# Reshaping an antibody Fv against a bacterial Apea-like HEPN domain protein

The starting design is an antibody Fv that meets a largely helical, highly charged face of a bacterial Apea-like HEPN domain-containing protein. All structures and binding outcomes here are computed, not measured.

Target: MVLVTRYMGAKNIREMMQKDQYIEVFTHTQLGIEKILWDKIVGIFESEKAMLVRKTIEESRGRTDRSNATTGELIKWAHFLGAIDNYEWSDLIDFNKKRNDIIHGHGQWWHFDKKHREALYKGIRFLEKNDF

Starting design: VH: QVQLQQSDAELVKPGASVKISCKASGYIFIAYRMHWAKQKPEQGLEWIGYINPKSGKTKYNEKFKGKATLTADKSSSTAYMQLNSLTSEDSAVYFCKRSSGNHWGQGTTLTVSS VL: DIQMTQSPASLSVSVGETVTITCRASENIDNDLAWYQQKQGKSPQLLVYAATNLADGVPSRFSGSGSGTQYSLKINSLQSEDFGSYYCQHEFSYPYTFGGGTRLEIK

In silico complex, binder last:
């Protein structure tokens, strides 16, 4: 299987917001957050253990079509391990909640509002402050 | 307990160089950038730049390029700032600050005496 | 560079009064603004981040507000420990810059 993983940097994501591509903005921001959180989690451990830790976290989810931990699980692990602090945790939880509202279509009357925009900026700032 | 312990005050002559240290404890050093700031009483605070200890990546305020050099030693959890070609304009208190949260070093006073 | 214009530069007030310190950015900073308090001889301490969020342990008499280019720090019912200097800072783009500071003194 060939996975094409191309990350969009925070600058380009901010530019996409001006084009009303909110689902794409949330998606690219989430992918960047997951990359950063994985790097922070595995960076705690030496190389051999880092690969085992990653595999263990992904396998603890049970069997599905998906091979990756959810963003919510990664936020939880990163916070528990001390790789992000309470401020970062709070911002990422809000981002993840607002992303889930949009991506999963809770209620057929979904609206992008001020709180969703604020949560998006929390995610984008997290990318910027981690050199993404 | 997150702590950032900076090196002691320095008194130096113009033209010299100085290296200020910032030893981190109580958190995962490579998980956060380390920022540096300068404070003169009459001019307030200025951001100097940051270093990412994991990658070694740095970013500098253009005003301090050539003046300041930021480095980090992962094994000792210590960030460093070297200031070169010192003049009286470099006399100030210098702070390290961890990205995210409220974690500052105690400050290092640099006095450049002509 | 984004310039942060902070006012007033100094303010003389009594305990129990309410004060407002303002900070204007030369361009939009999308609420990427922090407020710091600094006592003489000490490092700055975070009061507010992201324009409106109180940092841990900061009393509720402090509040931040604003958006775009205009931001304010309000201190209700001033206490004796609130005297000192206050700074705003943005981290929206490089270089990060601070306001010139506000010195809050006992009248």
């Amino acid at each position: 299987m060939v996975l094409v993983t191309r990350y969009m940097g925070a600058k380009n994501i901010r530019e996409m917001m001006q084009k009303d591509q909110y689902i794409e903005v949330f998606t690219h921001t989430q992918l960047g957050i997951e990359k950063i959180l994985w790097d922070k989690i595995v960076g705690i451990f030496e190389s051999e253990k880092a690969m085992l830790v990653r595999k263990t976290i992904e396998e603890s989810r049970g069997r599905t079509d998906r091979s990756n931990a959810t963003t919510g699980e990664l936020i939880k692990w990163a916070h528990f391990l001390g790789a992000i602090d309470n401020y970062e945790w709070s911002d990422l939880i809000d981002f993840n909640k607002k992303r889930n509202d949009i991506i999963h279509g809770h209620g057929q009357w979904w609206h992008f509002d001020k709180k969703h925009r604020e949560a998006l900026y929390k995610g984008i700032r997290f990318l910027e402050k981690n050199d993404f | 307990q997150v702590q950032l312990q900076q090196s002691d005050a320095e008194l130096v002559k113009p033209g010299a160089s100085v290296k200020i240290s910032c030893k981190a404890s109580g958190y995962i050093f490579i998980a956060y950038r380390m920022h540096w700031a300068k404070q003169k009483p009459e001019q307030g605070l200025e951001w100097i730049g940051y270093i990412n200890p994991k990658s070694g990546k740095t970013k500098y305020n253009e005003k301090f390029k050539g003046k300041a050099t930021l480095t980090a030693d992962k094994s000792s959890s210590t960030a460093y700032m070297q200031l070169n070609s010192l003049t009286s304009e470099d006399s100030a208190v210098y702070f390290c600050k961890r990205s995210s949260g409220n974690h500052w070093g105690q400050g290092t006073t640099l006095t450049v005496s002509s | 560079d984004i310039q942060m214009t902070q006012s007033p530069a100094s303010l003389s007030v009594s305990v129990g009064e309410t004060v407002t310190i303002t900070c204007r950015a030369s361009e939009n900073i999308d609420n990427d603004l922090a407020w710091y308090q600094q006592k003489q001889g000490k490092s700055p301490q975070l009061l507010v981040y992201a324009a409106t969020n109180l940092a841990d342990g900061v009393p509720s008499r402090f509040s931040g507000s604003g958006s775009g280019t205009q931001y304010s720090l309000k201190i209700n019912s001033l206490q004796s420990e609130d005297f000192g200097s206050y700074y705003c800072q943005h981290e929206f783009s490089y270089p990060y810059t601070f306001g010139g500071g506000t010195r809050l003194e006992i009248k």

Numbering is sequential along each chain. Binder residues are marked VH or VL; unmarked residues are the target's. VH sits against the loops bearing D85 and D131, while VL touches R14, Y87, Y121 and R125. Both reach K129.

## Round 1: VH G101H

Q: VH G101, in CDR-H3, grazes D85 and Y87. True or false: histidine here costs predicted binding.

A: True, and heavily. The variant cannot be placed reliably, so contacts offer no explanation.

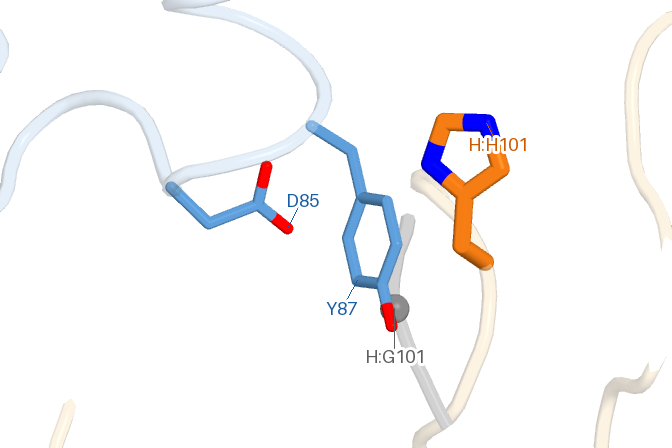
VH G101H near D85 and Y87, with the old side chain gray, the new orange and target residues blue. In every panel, a dashed line is a polar contact in that particular model; a bond that most other predictions lack is treated as absent in the text.

## Round 2: VH R33E

Q: VH R33, in CDR-H1, hydrogen-bonds to the E128 and K129 backbone and salt-bridges D131. What does glutamate do to the modelled interaction?

A: It loosens it. Glutamate still touches K129, but loses those bonds and probably repels D131.

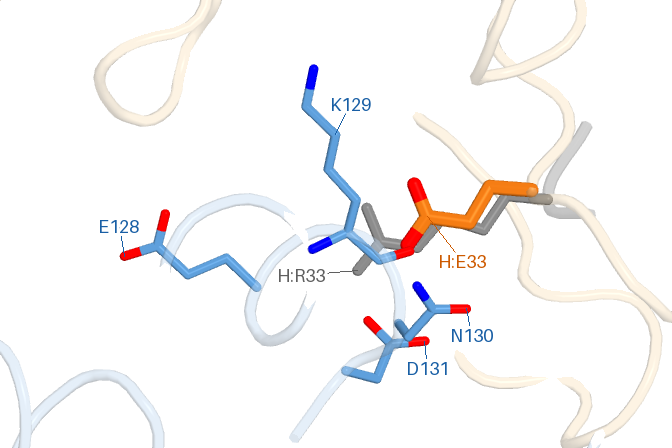
VH R33E with E128, K129, N130 and D131.

## Round 3: VH S99T and VL D30E

Q: VH S99, in CDR-H3, has no steady contact; VL D30, in CDR-L1, salt-bridges R14 and touches Y121 and R125. Could these replacements tighten the predicted hold?

A: Yes, and both enter the current lead. VL E30 pairs with R117 and rests against Y121, while VH T99 only brushes K129. This round alone cannot divide the credit.

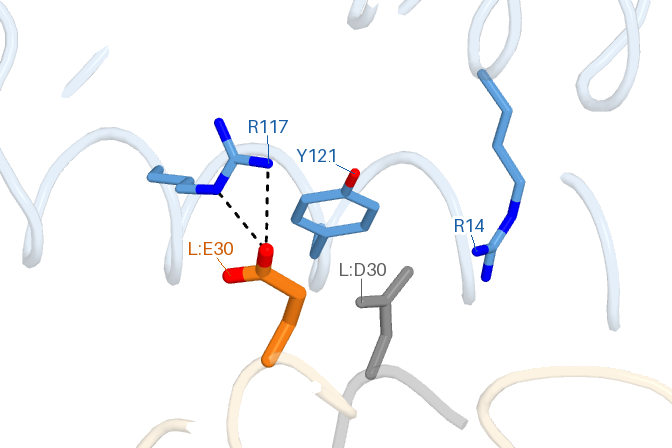
VL D30E with R14, R117 and Y121.

## Round 4: VL E30D

Q: VL E30 contacts R117 and Y121. Judge the return to aspartate: does predicted binding drop?

A: Yes, sharply. Aspartate loses R117 and merely skims Y121 and R125. With VH T99 still present, this suggests that glutamate's extra carbon drove the previous gain.

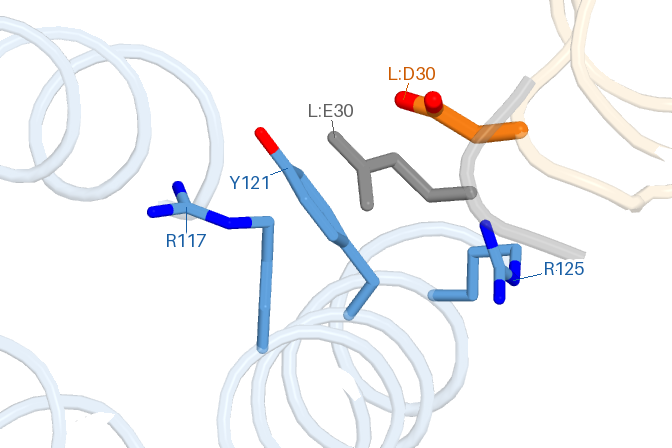
VL E30D with R117, Y121 and R125.

## Round 5: VL D56Y

Q: VL D56, in CDR-L2, hydrogen-bonds to Y87 through its backbone. Is the tyrosine version a better predicted binder than the current lead?

A: No, they are on par, and the lead stays. The ring adds contact with N86 and Y87, but the backbone bond, available to either residue, may matter more.

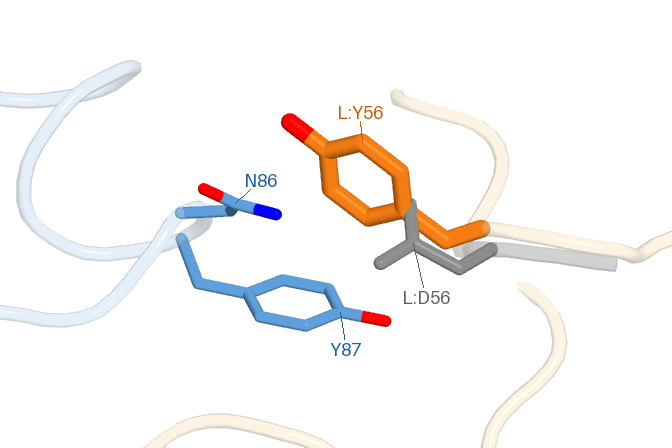
VL D56Y with N86 and Y87.

## Round 6: VL D32K and VL D56E

Q: VL D32, in CDR-L1, salt-bridges R125; VL D56 bonds to Y87. True or false: these replacements cost predicted binding.

A: True, a great deal, and no dependable pose emerges. Lysine facing R125 is the likelier culprit, though neither replacement is tested alone.

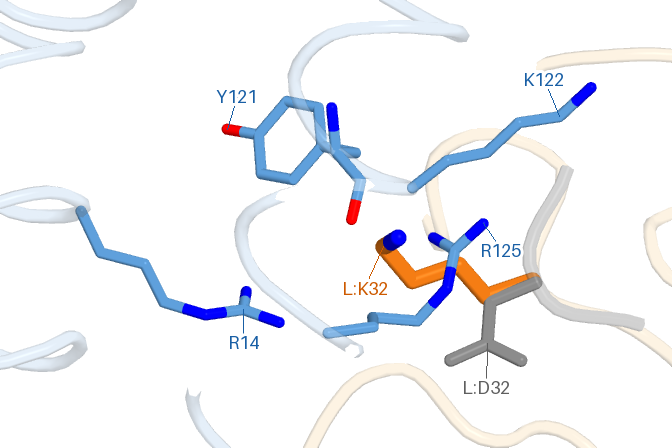
VL D32K, laid onto the earlier pose, with R14, Y121, K122 and R125.

## Round 7: VH S100A and VH G101A

Q: In CDR-H3, VH S100 hydrogen-bonds to D85 and touches E88; VH G101 lies near D85 and Y87. What do two alanines do to the modelled interaction?

A: They loosen it greatly. Neither keeps a steady contact. Losing serine's hydroxyl, glycine's flexibility or both could be responsible.

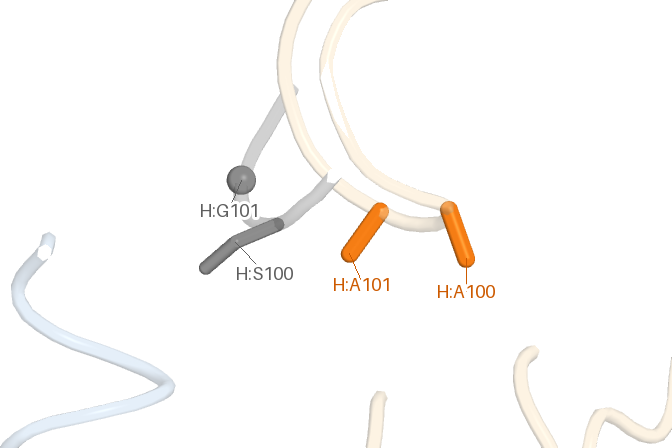
VH S100A and G101A, with the old binder laid onto the new pose and no target residue close enough to draw.

## Round 8: VH S100N

Q: VH S100 bonds to D85. Could asparagine give a tighter predicted hold?

A: No, a looser one. It bonds to E88 instead, and VL A55 and VL D56 lose Y87. The larger side chain may shift the fit.

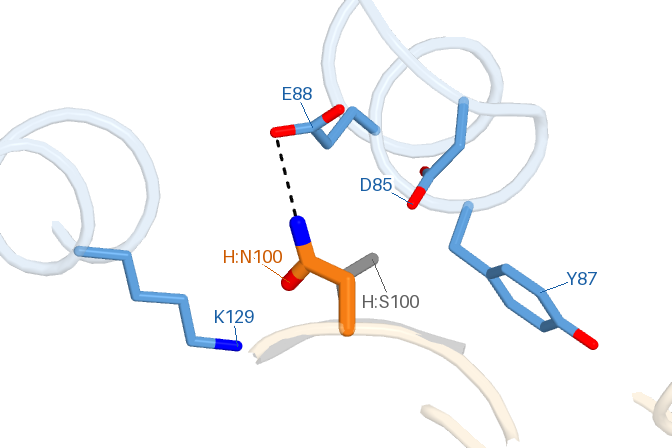
VH S100N with D85, Y87, E88 and K129.

## Round 9: VH R33F

Q: VH R33 bonds to E128, K129 and D131. Judge phenylalanine here: does predicted binding drop?

A: No, it holds steady, and the lead is unchanged. The ring lies against K129, N130 and D131, apparently making up for the lost bonds. Positive charge seems dispensable here.

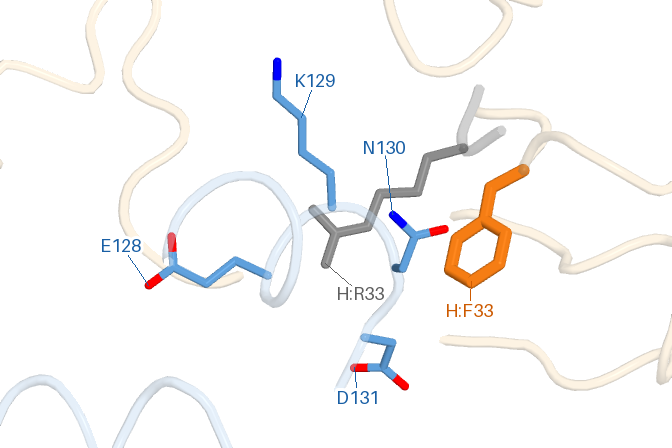
VH R33F with E128, K129, N130 and D131.

## Round 10: VL N31R and VL D32E

Q: In CDR-L1, VL N31 hydrogen-bonds to E118 and VL D32 pairs with R125. Is this variant predicted to beat the current lead?

A: No, it is far poorer, despite salt bridges from VL R31 to E118 and VL E32 to R14 and R125. The arginine also approaches positive K114, and VL E30 loses some R117 contact; either might outweigh the gains.

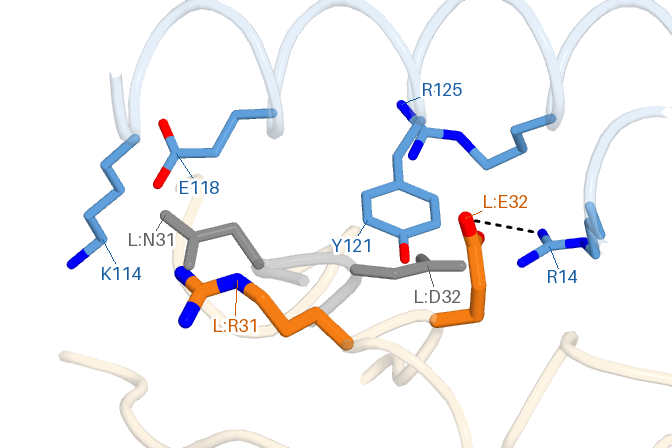
VL N31R and D32E with R14, K114, E118, Y121 and R125.

## Round 11: VH R33Q

Q: VH R33 engages D131 and the E128 and K129 backbone. True or false: glutamine costs predicted binding.

A: False; it gains greatly and joins the current lead. Glutamine keeps the backbone bonds and hydrogen-bonds to D131, which VH Y50 now also presses against. A neutral amide plausibly suits a site flanked by both charges.

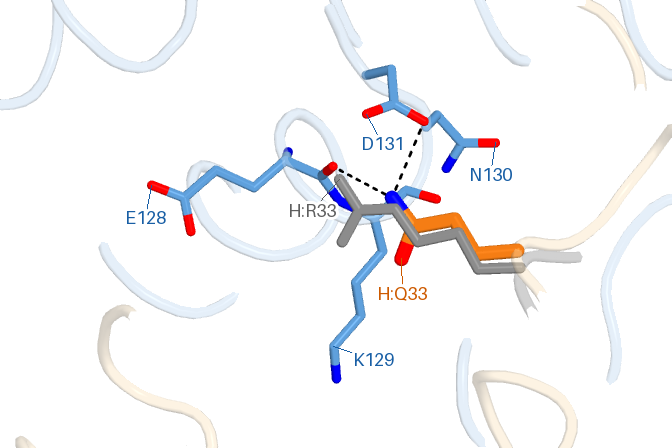
VH R33Q with E128, K129, N130 and D131.

## Round 12: VH N52H and VL F92M

Q: VH N52, in CDR-H2, hydrogen-bonds to D131; VL F92, in CDR-L3, touches Y121 and bonds to R14 through its backbone. What do these replacements do to the modelled interaction?

A: They loosen it severely. Histidine touches N130 and D131 without the bond, VH K57 loses its D131 salt bridge, and methionine only grazes R14. Either replacement could be to blame.

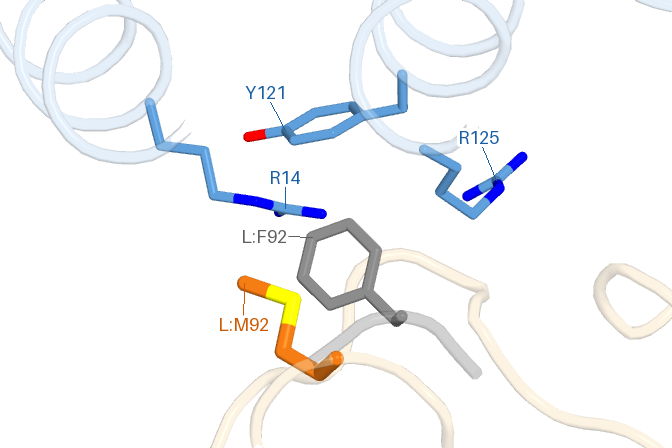
VL F92M with R14, Y121 and R125.

## Round 13: VH G101M and VL E30D

Q: VH G101 skims D85 and Y87; VL E30 contacts R117 and Y121. Could this pair tighten the predicted hold?

A: No, it loosens. Methionine meets Y87 and aspartate keeps the R117 salt bridge this time, but VL Y49 loses S90 and VL S67 loses K114. Round 4 casts suspicion on aspartate, leaving methionine's effect uncertain.

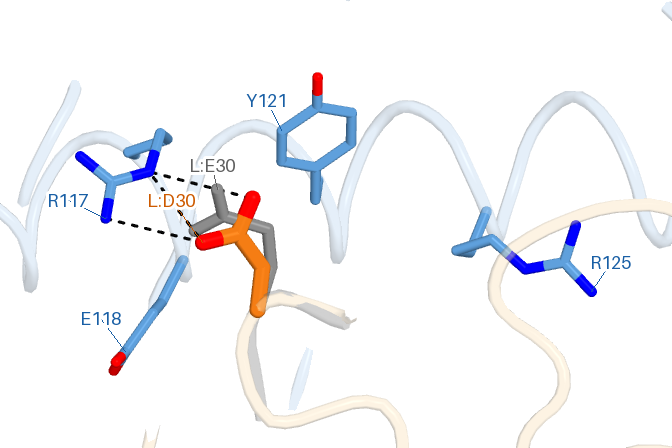
VL E30D with R117, E118, Y121 and R125.

## Round 14: VH I28V and VH Y32D

Q: In CDR-H1, VH I28 touches I44 and VH Y32 hydrogen-bonds to E88. Judge this variant: does predicted binding drop?

A: Yes. Valine loses I44, aspartate trades E88 for a K40 salt bridge, and VH R98 parts from D85. The new pairing apparently cannot cover these losses.

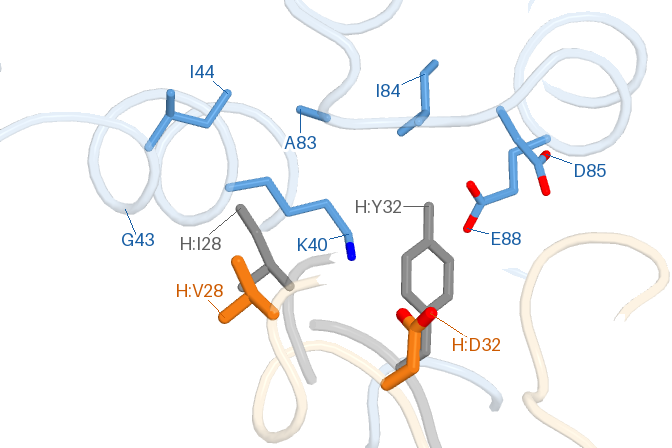
VH I28V and Y32D with K40, I44, D85 and E88.

## Round 15: VH Q33E and VH S100N

Q: VH Q33 bonds to E128, K129 and D131, and VH S100 to D85. Is this version a better predicted binder than the current lead?

A: No, a much poorer one. Asparagine bonds to D85, E88 and K129, but glutamate loses glutamine's bonds and faces negative D131. Each residue was unfavorable alone earlier, so both may contribute.

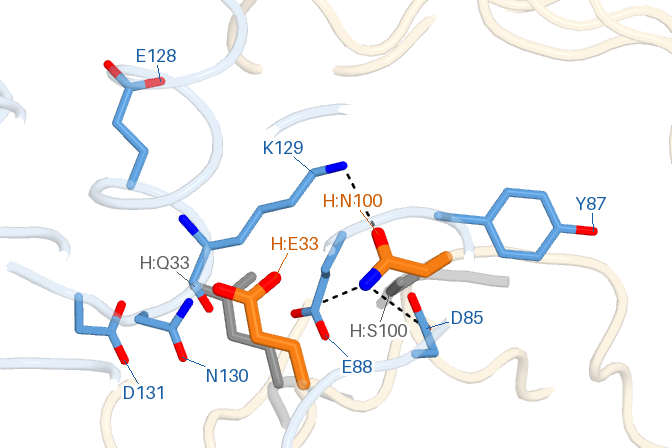
VH Q33E and S100N with D85, E88, E128, K129 and D131.

## Round 16: VH I28V and VL A50L

Q: VH I28 touches I44; VL A50, in CDR-L2, brushes K122. True or false: these replacements cost predicted binding.

A: False; it is about the same, and the lead stays. Leucine settles against K122 and R125, perhaps offsetting valine's fainter contact with I44.

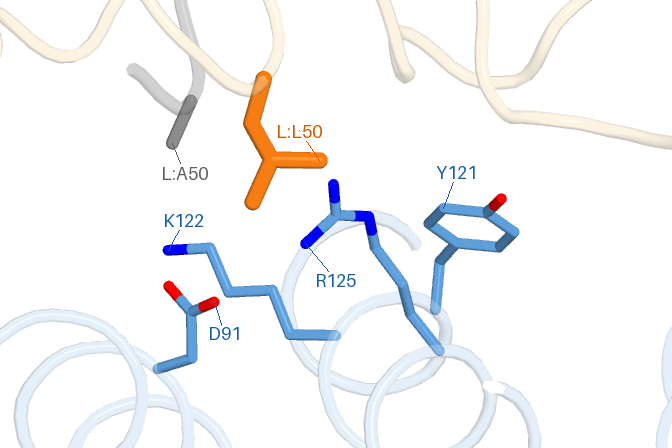
VL A50L with Y121, K122 and R125.

## The final design

The best design comes from round 11. It carries VH R33Q, VH S99T and VL D30E, has a confidently modelled interface, and is predicted to bind far better than the start.

Final design: VH: QVQLQQSDAELVKPGASVKISCKASGYIFIAYQMHWAKQKPEQGLEWIGYINPKSGKTKYNEKFKGKATLTADKSSSTAYMQLNSLTSEDSAVYFCKRTSGNHWGQGTTLTVSS VL: DIQMTQSPASLSVSVGETVTITCRASENIENDLAWYQQKQGKSPQLLVYAATNLADGVPSRFSGSGSGTQYSLKINSLQSEDFGSYYCQHEFSYPYTFGGGTRLEIK

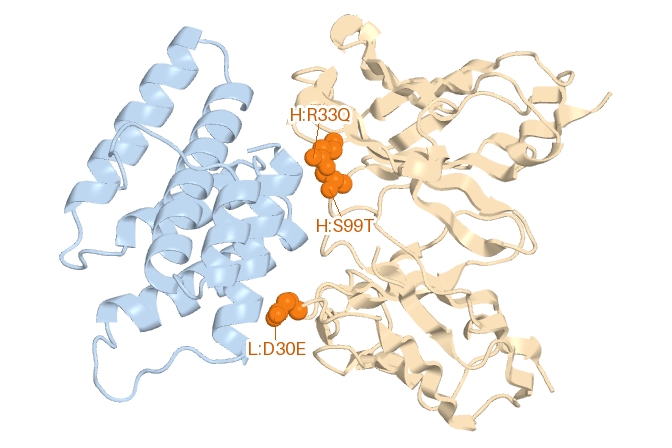
The final complex, with the target pale blue, the binder pale orange and side chains differing from the start as orange spheres.

## What this target wants

The predictions most clearly favor two side chains: glutamine at VH 33, bonding to D131 and the E128 and K129 backbone, and glutamate at VL 30, reaching R117 beside Y121.

Around these, the best model surrounds D131 with VH Y50, VH N52 and VH K57. Positive VH R98 and small, polar VH S100 hold D85, while VH Y32 bonds to E88. Acidic VL D32 and VL E91 pair with R125 and K129, aromatic VL F92 meets Y121, and VL framework and CDR-L2 residues cradle Y87.

The predictions disfavor glutamate at VH 33, aspartate at VL 30, asparagine at VH 100 and histidine at VH 101, where glycine remains the safest choice. Paired replacements also caution against positive charge at VL 31 or VL 32. Extra salt bridges or hydrogen bonds bring no assured gain when established contacts are lost.